Mutating an antibody Fv against PatD

The target is the heterocyst frequency control protein PatD from Neosynechococcus sphagnicola: MIPRCQQHYQTLERRLATLASLPPPDGQPPRSEHHSQAWLAEIREIQQFFRDQILCLPLDTLAISPQVQSYQTEIQKQLQLLAMDATFLQAARQPATQQQRQTQFRDRLATLNRYCRAILEMLSPES

The starting Fv, numbered sequentially along each chain, is: VH: QVQLQESGPGLVKPSETLSLTCTVSGYLISSFYLWNWIRQPFGKGLEWMGYIDDDGRAYFNPSLKNRVTISRDTSKNQFSLKLSSVTAADTAVYYCARQRYAGYFDYWGQGTTVTVSS VL: DIQMTQSPSSLSASVGDRVTITCRASQDFILGLNWYQQKPGKAPKLLIYYARNLQSGVPSRFSGSGSGTDYTFTISSLQPEDIATYFCQQSSFTTVTFGGGTKLEIK

A model of the two together, with the target as the first chain:
């Protein structure tokens, strides 16, 4: 149970890191819609992976279950906001607004990564 | 056992840069966790200054962001604080501390007093 | 920009008394506040994490409660060695904030 849960959160961390390494949308129309949709689609895939593979894990018997569930609720919220950030960044046309939206997007990815690491920390068998 | 120890000059002149180093033993700073600097003026509360994470990314208290730099030397297992343009208000005990990703601090250095005086 | 209001700023009580310290935050937290004890000349020591969990080796007379923005730290029966300053602490993804502290003295 715990090793499978650890694997899923490690996968989530890796997918978020891959997303962070992609060029963010810069508000310019892409040459094809595949560029602008590629990382929006990845955000949706991450949301689906979290809902279908992580949230359905039966953690109720663990002493740390309430703490993990608190982070899971927040991660779900932050993934929704990440999708909104991406949409706002794609719509931004002014350089100052683009820069502000890019900063917000990167900060949310860093926050999600920290939440994954907090959960992995709580699932560790060591202190 | 994890231990953190602050080192650096105890006296710094106004307008100069305060520089401190935290030496960590019993755990690699590049492995995990958040590596923090926290200060406490005499008789006052604790002020968080910033951290460097296990990947080398740094974050700073917004009230200090233009003056604070945090860096690391993974080969010596050390992380360091620089605070520029110091004044008497920067006189404090400076602590380094390990922070868990879940938010609390589990290991602290003993603290080092830095006095800013002419 | 999370603000922490810790009260009272100082407190005087007798051995055996129940002591209560509060912290109020301007925003909610994922796991709640952490509580530290700092004796004179020493670094802070973690007592309570995630609002109510006792750190290993901490006496059971210490406890924490609360949720959302309002948190309470309690010493059920004050002992002479509990003379210290107590701090609450929270972290967000970009900031860490400590309460202003409560200096506890014994009458």
């Amino acid at each position: 149970m715990i090793p499978r849960c650890q694997q899923h959160y490690q996968t989530l961390e890796r997918r978020l890191a891959t997303l962070a390494s992609l060029p963010p949308p810069d508000g310019q129309p892409p040459r094809s819609e595949h560029h602008s949709q590629a990382w929006l689609a990845e955000i949706r895939e991450i949301q689906q992976f979290f809902r279908d593979q992580i949230l359905c894990l039966p953690l109720d018997t663990l002493a740390i279950s309430p703490q993990v569930q608190s982070y899971q609720t927040e991660i779900q919220k932050q993934l929704q906001l990440l999708a909104m950030d991406a949409t706002f960044l794609q719509a931004a046309r002014q350089p100052a607004t683009q820069q502000q939206r890019q900063t917000q997007f990167r900060d949310r990815l860093a926050t999600l990564n920290r939440y994954c690491r907090a959960i992995l920390e709580m699932l560790s068998p060591e202190s | 056992q994890v231990q953190l120890q602050e080192s650096g000059p105890g006296l710094v002149k106004p307008s100069e840069t305060l520089s401190l180093t935290c030496t960590v033993s019993g755990y690699l700073i590049s492995s995990f966790y958040l590596w923090n600097w926290i200060r406490q003026p005499f008789g006052k509360g604790l002020e968080w200054m910033g951290y460097i994470d296990d990947d080398g990314r740094a974050y700073f208290n917004p009230s200090l962001k233009n003056r604070v730099t945090i860096s690391r030397d993974t080969s010596k297992n050390q992380f360091s604080l620089k605070l520029s343009s110091v004044t008497a208000a920067d006189t404090a005990v400076y602590y380094c501390a390990r922070q868990r990703y879940a938010g609390y601090f589990d290991y602290w250095g003993q603290g080092t007093t830095v006095t800013v005086s002419s | 920009d999370i603000q922490m209001t810790q009260s009272p700023s100082s407190l005087s009580a007798s051995v055996g008394d129940r002591v209560t310290i509060t912290c109020r935050a301007s925003q909610d937290f994922i796991l709640g506040l952490n509580w530290y004890q700092q004796k004179p000349g020493k670094a802070p020591k973690l007592l309570i994490y995630y609002a109510r969990n006792l750190q290993s080796g901490v006496p059971s007379r210490f406890s924490g409660s609360g949720s959302g923005t309002d948190y309470t730290f309690t010493i059920s029966s004050l002992q002479p060695e509990d003379i210290a300053t107590y701090f609450c602490q929270q972290s967000s993804f970009t900031t860490v904030t400590f309460g202003g502290g409560t200096k506890l003295e014994i009458k």

All structures and binding effects here come from computed models of the complex, not from measurements.

The first variant, heavy Y33D and Y101K with light Y50W, is likely to be very detrimental to binding relative to the starting design, our initial reference. In the reference, heavy Y101 in CDR-H3 lies against target R114, R117 and A118, heavy Y33 against target E121, and light Y50 against target Q67 and M122. The variant cannot be placed reliably, so its contacts are unknown. Lysine near arginines and aspartate near glutamate plausibly bring like charges together.

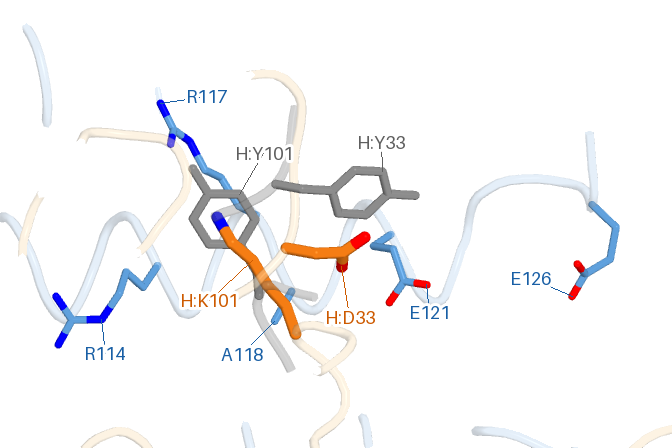
Heavy Y101K and Y33D near target R114, R117 and E121, with old side chains gray, new ones orange and target residues blue. Here and below, any dashes link polar atoms that lie close in one sampled model; the text counts only contacts that most of the models share.

With heavy D54Y and Y59F plus light L31Y, the predicted interaction is greatly weakened. Again no dependable pose emerges. In CDR-H2, heavy D54 loses the charge that paired with target R117, and heavy Y59 loses its hydroxyl, the likely hydrogen-bond partner of target R114. Light L31, beside target Q67 and Y71, becomes bulkier. Any of these could be responsible.

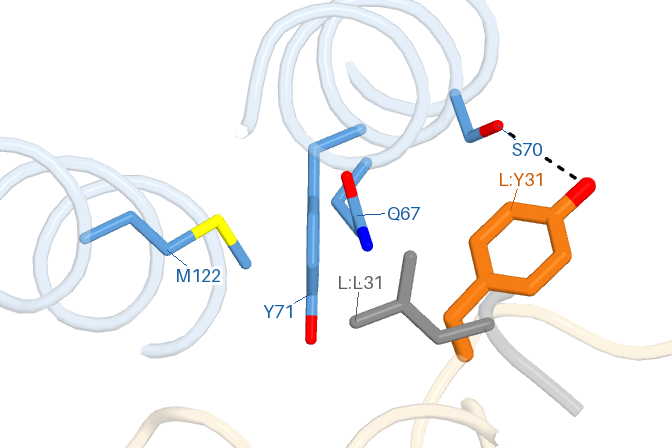
Light L31Y with target Q67, S70 and Y71.

Predicted affinity after heavy F32V is reduced. The CDR-H1 phenylalanine rests against target R117 and E121, whereas valine makes no consistent contact, presumably because it is too short. Light I30 also loses touch with target S70.

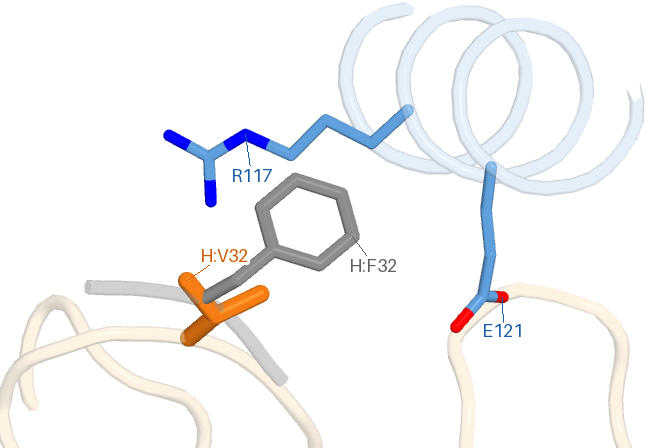
Heavy F32V with target R117 and E121.

The computed outcome of heavy A102S is an improvement. Alanine at this CDR-H3 position hydrogen-bonds to target E121 through its backbone. Serine keeps that bond and adds one from its side chain, probably because a hydroxyl is a good donor to a carboxylate and takes little extra room. This variant becomes the reference.

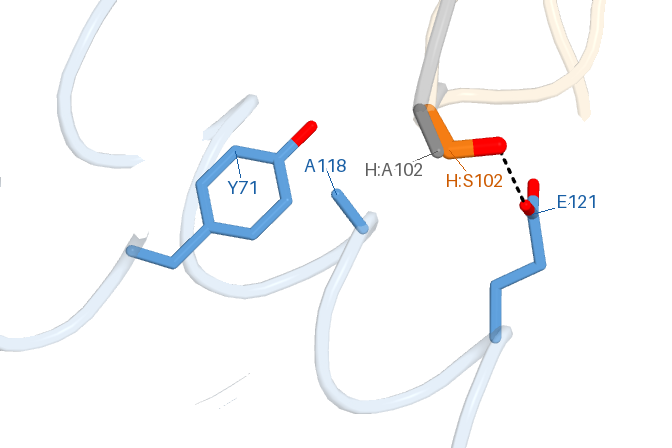
Heavy A102S with target A118 and E121.

The model says light L31I, N53K and S91H together strengthen the interface. Light I31 keeps target Q67's neighbour on the helix, Y71, but releases Q67 itself. Light H91 in CDR-L3 hydrogen-bonds to target Y71, where serine only grazed target R114. Light K53 brushes target E126, where asparagine had no regular partner.

The pose also moves. Heavy D53 gains a salt bridge to target R114, and heavy R57 pairs with target D107 and lies against target A110. Meanwhile heavy F32 and Y33 lose their packing with target E121, and heavy D55 loses its salt bridge to target R117. The gain may come from this rearrangement as much as from any one side chain. All three mutations are carried forward.

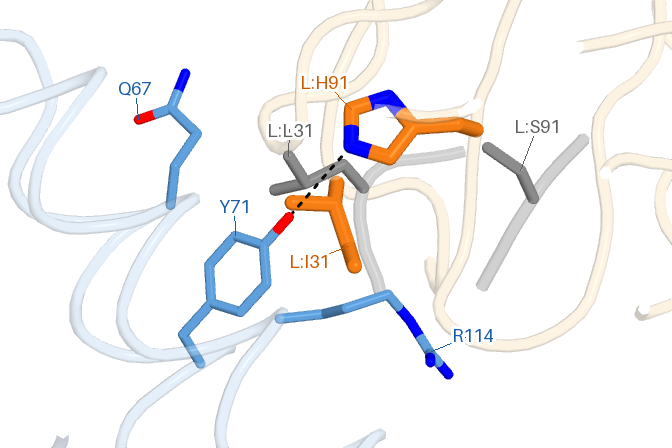
Light L31I and S91H with target Q67, Y71 and R114.

Heavy L34D and Y101T with light Y50F are likely, relative to the reference, to harm binding severely. Heavy D34 forms a salt bridge with target R114, which leucine hardly reached, and light F50 preserves the contact with target M122. Heavy T101, however, gives up tyrosine's packing with target R114 and E121 and its hydrogen bond to target R117. Light H91 also loses its bond to target Y71. A new salt bridge evidently need not outweigh losses elsewhere.

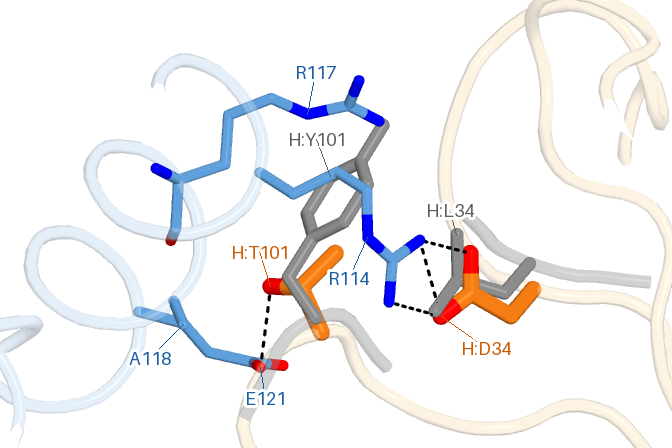
Heavy Y101T and L34D with target R114, R117, A118 and E121.

In the variant with heavy F32G and light I31L and G32N, the modelled interaction is strengthened. Light N32 puts an amide where CDR-L1 had no side chain, and it hydrogen-bonds to target Q67. Light position 31 returns to leucine, still against target Y71. Heavy G32 abandons the contact with target R117, light H91 loses its bond to target Y71, and light F93 leaves target S70.

Shortening heavy F32 was costly earlier, but the pose shift has since taken away part of its role. Removing the ring may now cost less, or the light mutations may compensate. This combination becomes the reference.

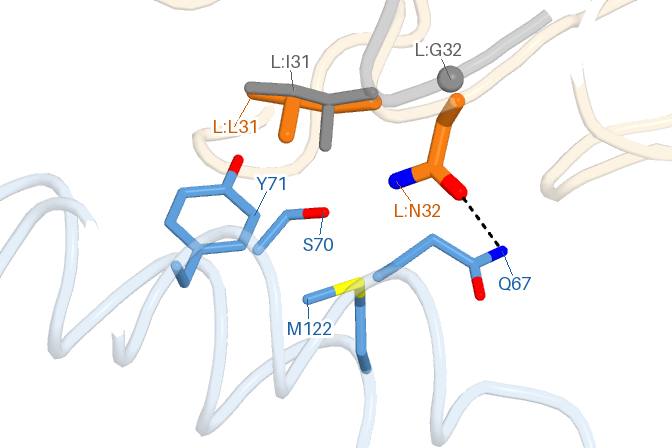
Light I31L and G32N with target Q67, S70 and Y71.

Expected affinity after heavy D54T and Y101D with light F93L is sharply reduced. Heavy T54 loses the salt bridge to target R117. Heavy D101 supplies one instead, but covers less of the target than tyrosine did. Light L93 makes only glancing contacts where phenylalanine sat against target Y71, E74 and Y115. Despite some new contacts nearby, target R114 loses its bonds to heavy D53 and Y59. Charge pairing seems a poor substitute for these rings, though their effects are not isolated.

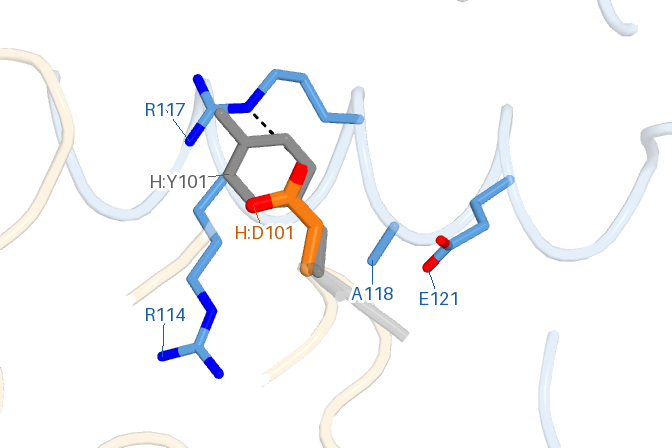
Heavy Y101D with target R114, R117, A118 and E121.

The predicted result of heavy Y59I with light L31P and F93Y is a loss. Heavy I59 touches target D107 in place of tyrosine's packing and hydrogen bond with target R114. Light P31 trades target Y71 for Q67. Light Y93 keeps target E74 and gains a backbone bond to target R114, but leaves target Y71 and Y115. The pose shifts and the salt bridges of heavy D53 and R57 disappear, which may account for the decline.

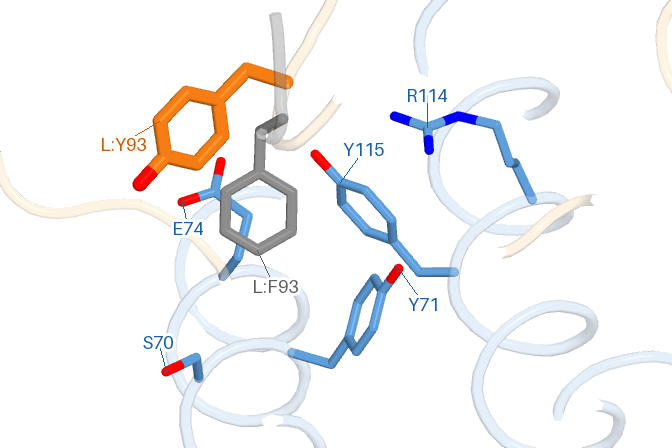
Light F93Y with target Y71, E74, R114 and Y115.

According to the model, heavy S102N weakens the interface. Asparagine retains the hydrogen bonds to target E121, adds one to the backbone of target A118 and reaches target M122, so the local contacts do not explain the result. Light N32, however, loses its bond to target Q67, hinting that the larger residue disturbs how the light chain sits.

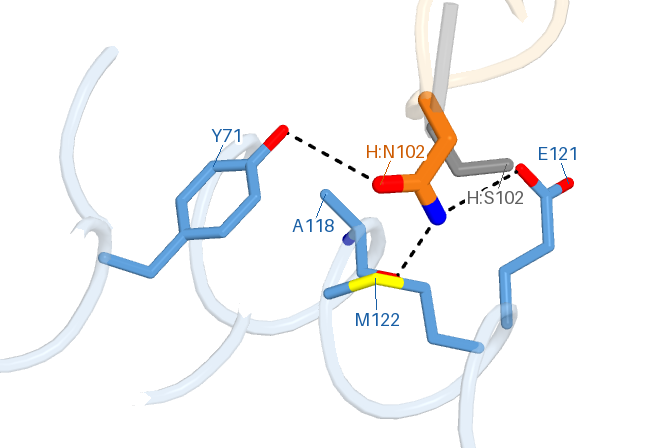
Heavy S102N with target A118, E121 and M122.

Heavy L34Q with light Y49H and Y50T is likely to be detrimental to binding. Heavy Q34, like leucine, only skims target R114. Light H49, in the framework, loses tyrosine's contact with target S127, and light T50 in CDR-L2 merely grazes target M122. Heavy S102 and light K53 pick up contacts with that methionine, but heavy Y101 leaves target R114 and light N32 loses its bond to target Q67. The smaller light side chains probably cover this edge less well.

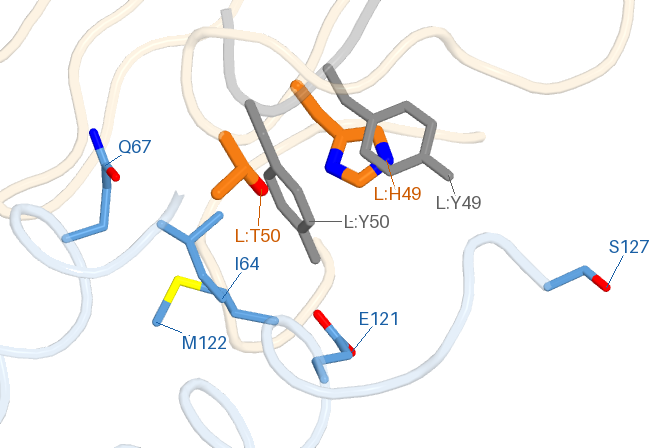
Light Y50T and Y49H with target I64, Q67, M122 and S127.

With heavy Y33H, R57L and S102R, the computed interaction is much weaker. Heavy position 33 stays marginal beside target E121. Heavy R102 forms a salt bridge with that glutamate, but loses serine's contact with target A118. Heavy L57 cannot pair with target D107, and the bonds from heavy D53 to target R114 and light N32 to target Q67 also go. Both the lost CDR-H2 charge and the bulk at heavy 102 are plausible causes.

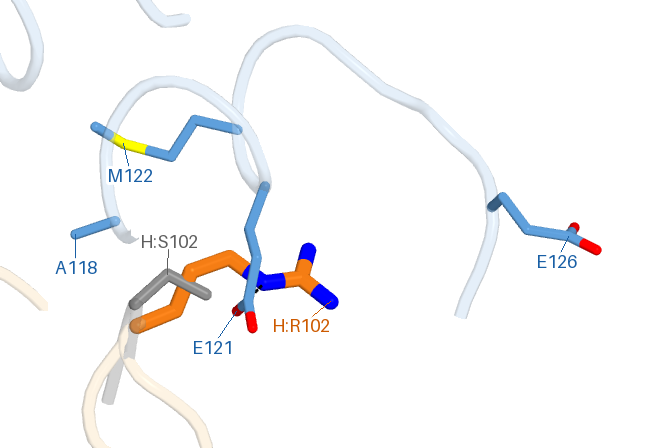
Heavy S102R with target A118, E121 and M122.

Predicted affinity after light F93Y, this time alone, is reduced. Phenylalanine sits against target Y71, E74 and Y115, while tyrosine lies against target Q78 and T111 instead. Light N32 again loses its bond to target Q67. In both variants containing it, tyrosine leaves target Y71 and Y115, suggesting that the added hydroxyl fits poorly in this aromatic patch.

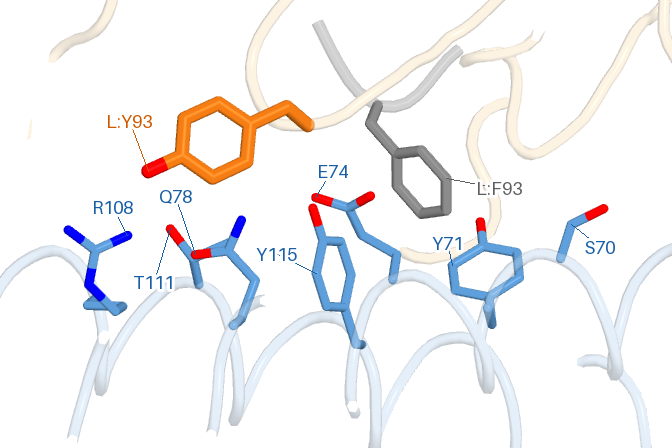
Light F93Y with target Y71, E74, Q78, T111 and Y115.

The modelled outcome of light L31F, N32R and Y50S is a loss. Light F31 moves from target Y71 to P66 and Q67, and light R32 hydrogen-bonds to target S70 instead of Q67. Light S50 no longer covers target M122. Heavy Y101 and S102 also lose packing with target E121 and A118, respectively, so the bulkier CDR-L1 may be easing CDR-H3 away from its site.

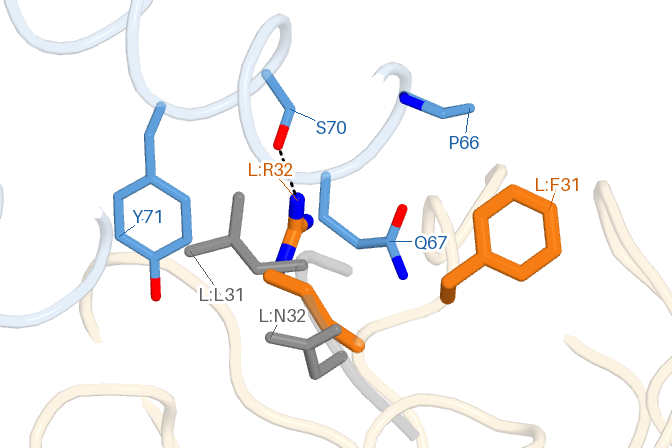
Light L31F and N32R with target P66, Q67, S70 and Y71, the old binder laid onto the new pose.

The best design overall carries heavy F32G and A102S with light G32N, N53K and S91H. It is predicted to bind far better than the starting Fv, with a confidently modelled interface: VH: QVQLQESGPGLVKPSETLSLTCTVSGYLISSGYLWNWIRQPFGKGLEWMGYIDDDGRAYFNPSLKNRVTISRDTSKNQFSLKLSSVTAADTAVYYCARQRYSGYFDYWGQGTTVTVSS VL: DIQMTQSPSSLSASVGDRVTITCRASQDFILNLNWYQQKPGKAPKLLIYYARKLQSGVPSRFSGSGSGTDYTFTISSLQPEDIATYFCQQHSFTTVTFGGGTKLEIK

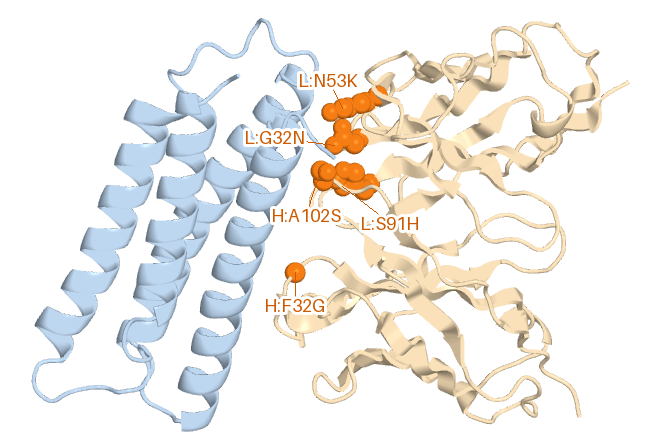
The whole final complex, target pale blue and binder pale orange, with side chains that differ from the start as orange spheres.

Against PatD, the predictions favor matching the charges along the target helix from D107 to E121. Heavy D53 and D54 supply acids for target R114 and R117, while heavy R57 and R100 supply bases for target D107 and E121. Heavy Y59 and Y101 add rings that both cover the arginines and hydrogen-bond to them. Heavy 102 does best with a small donor for target E121, serine outperforming both alanine and asparagine in single mutations.

On the light chain, the predictions favor phenylalanine at 93 against target Y71, E74 and Y115, an aliphatic residue at 31 against target Y71, and asparagine at 32 for target Q67. Tyrosines at light 49 and 50 cover target S127 and M122. The models argue against a hydroxyl on the ring at light 93 and extra bulk at heavy 102. They also discourage replacing heavy Y101 or light Y50 and removing the CDR-H2 salt bridges, although that evidence comes only from combined mutations.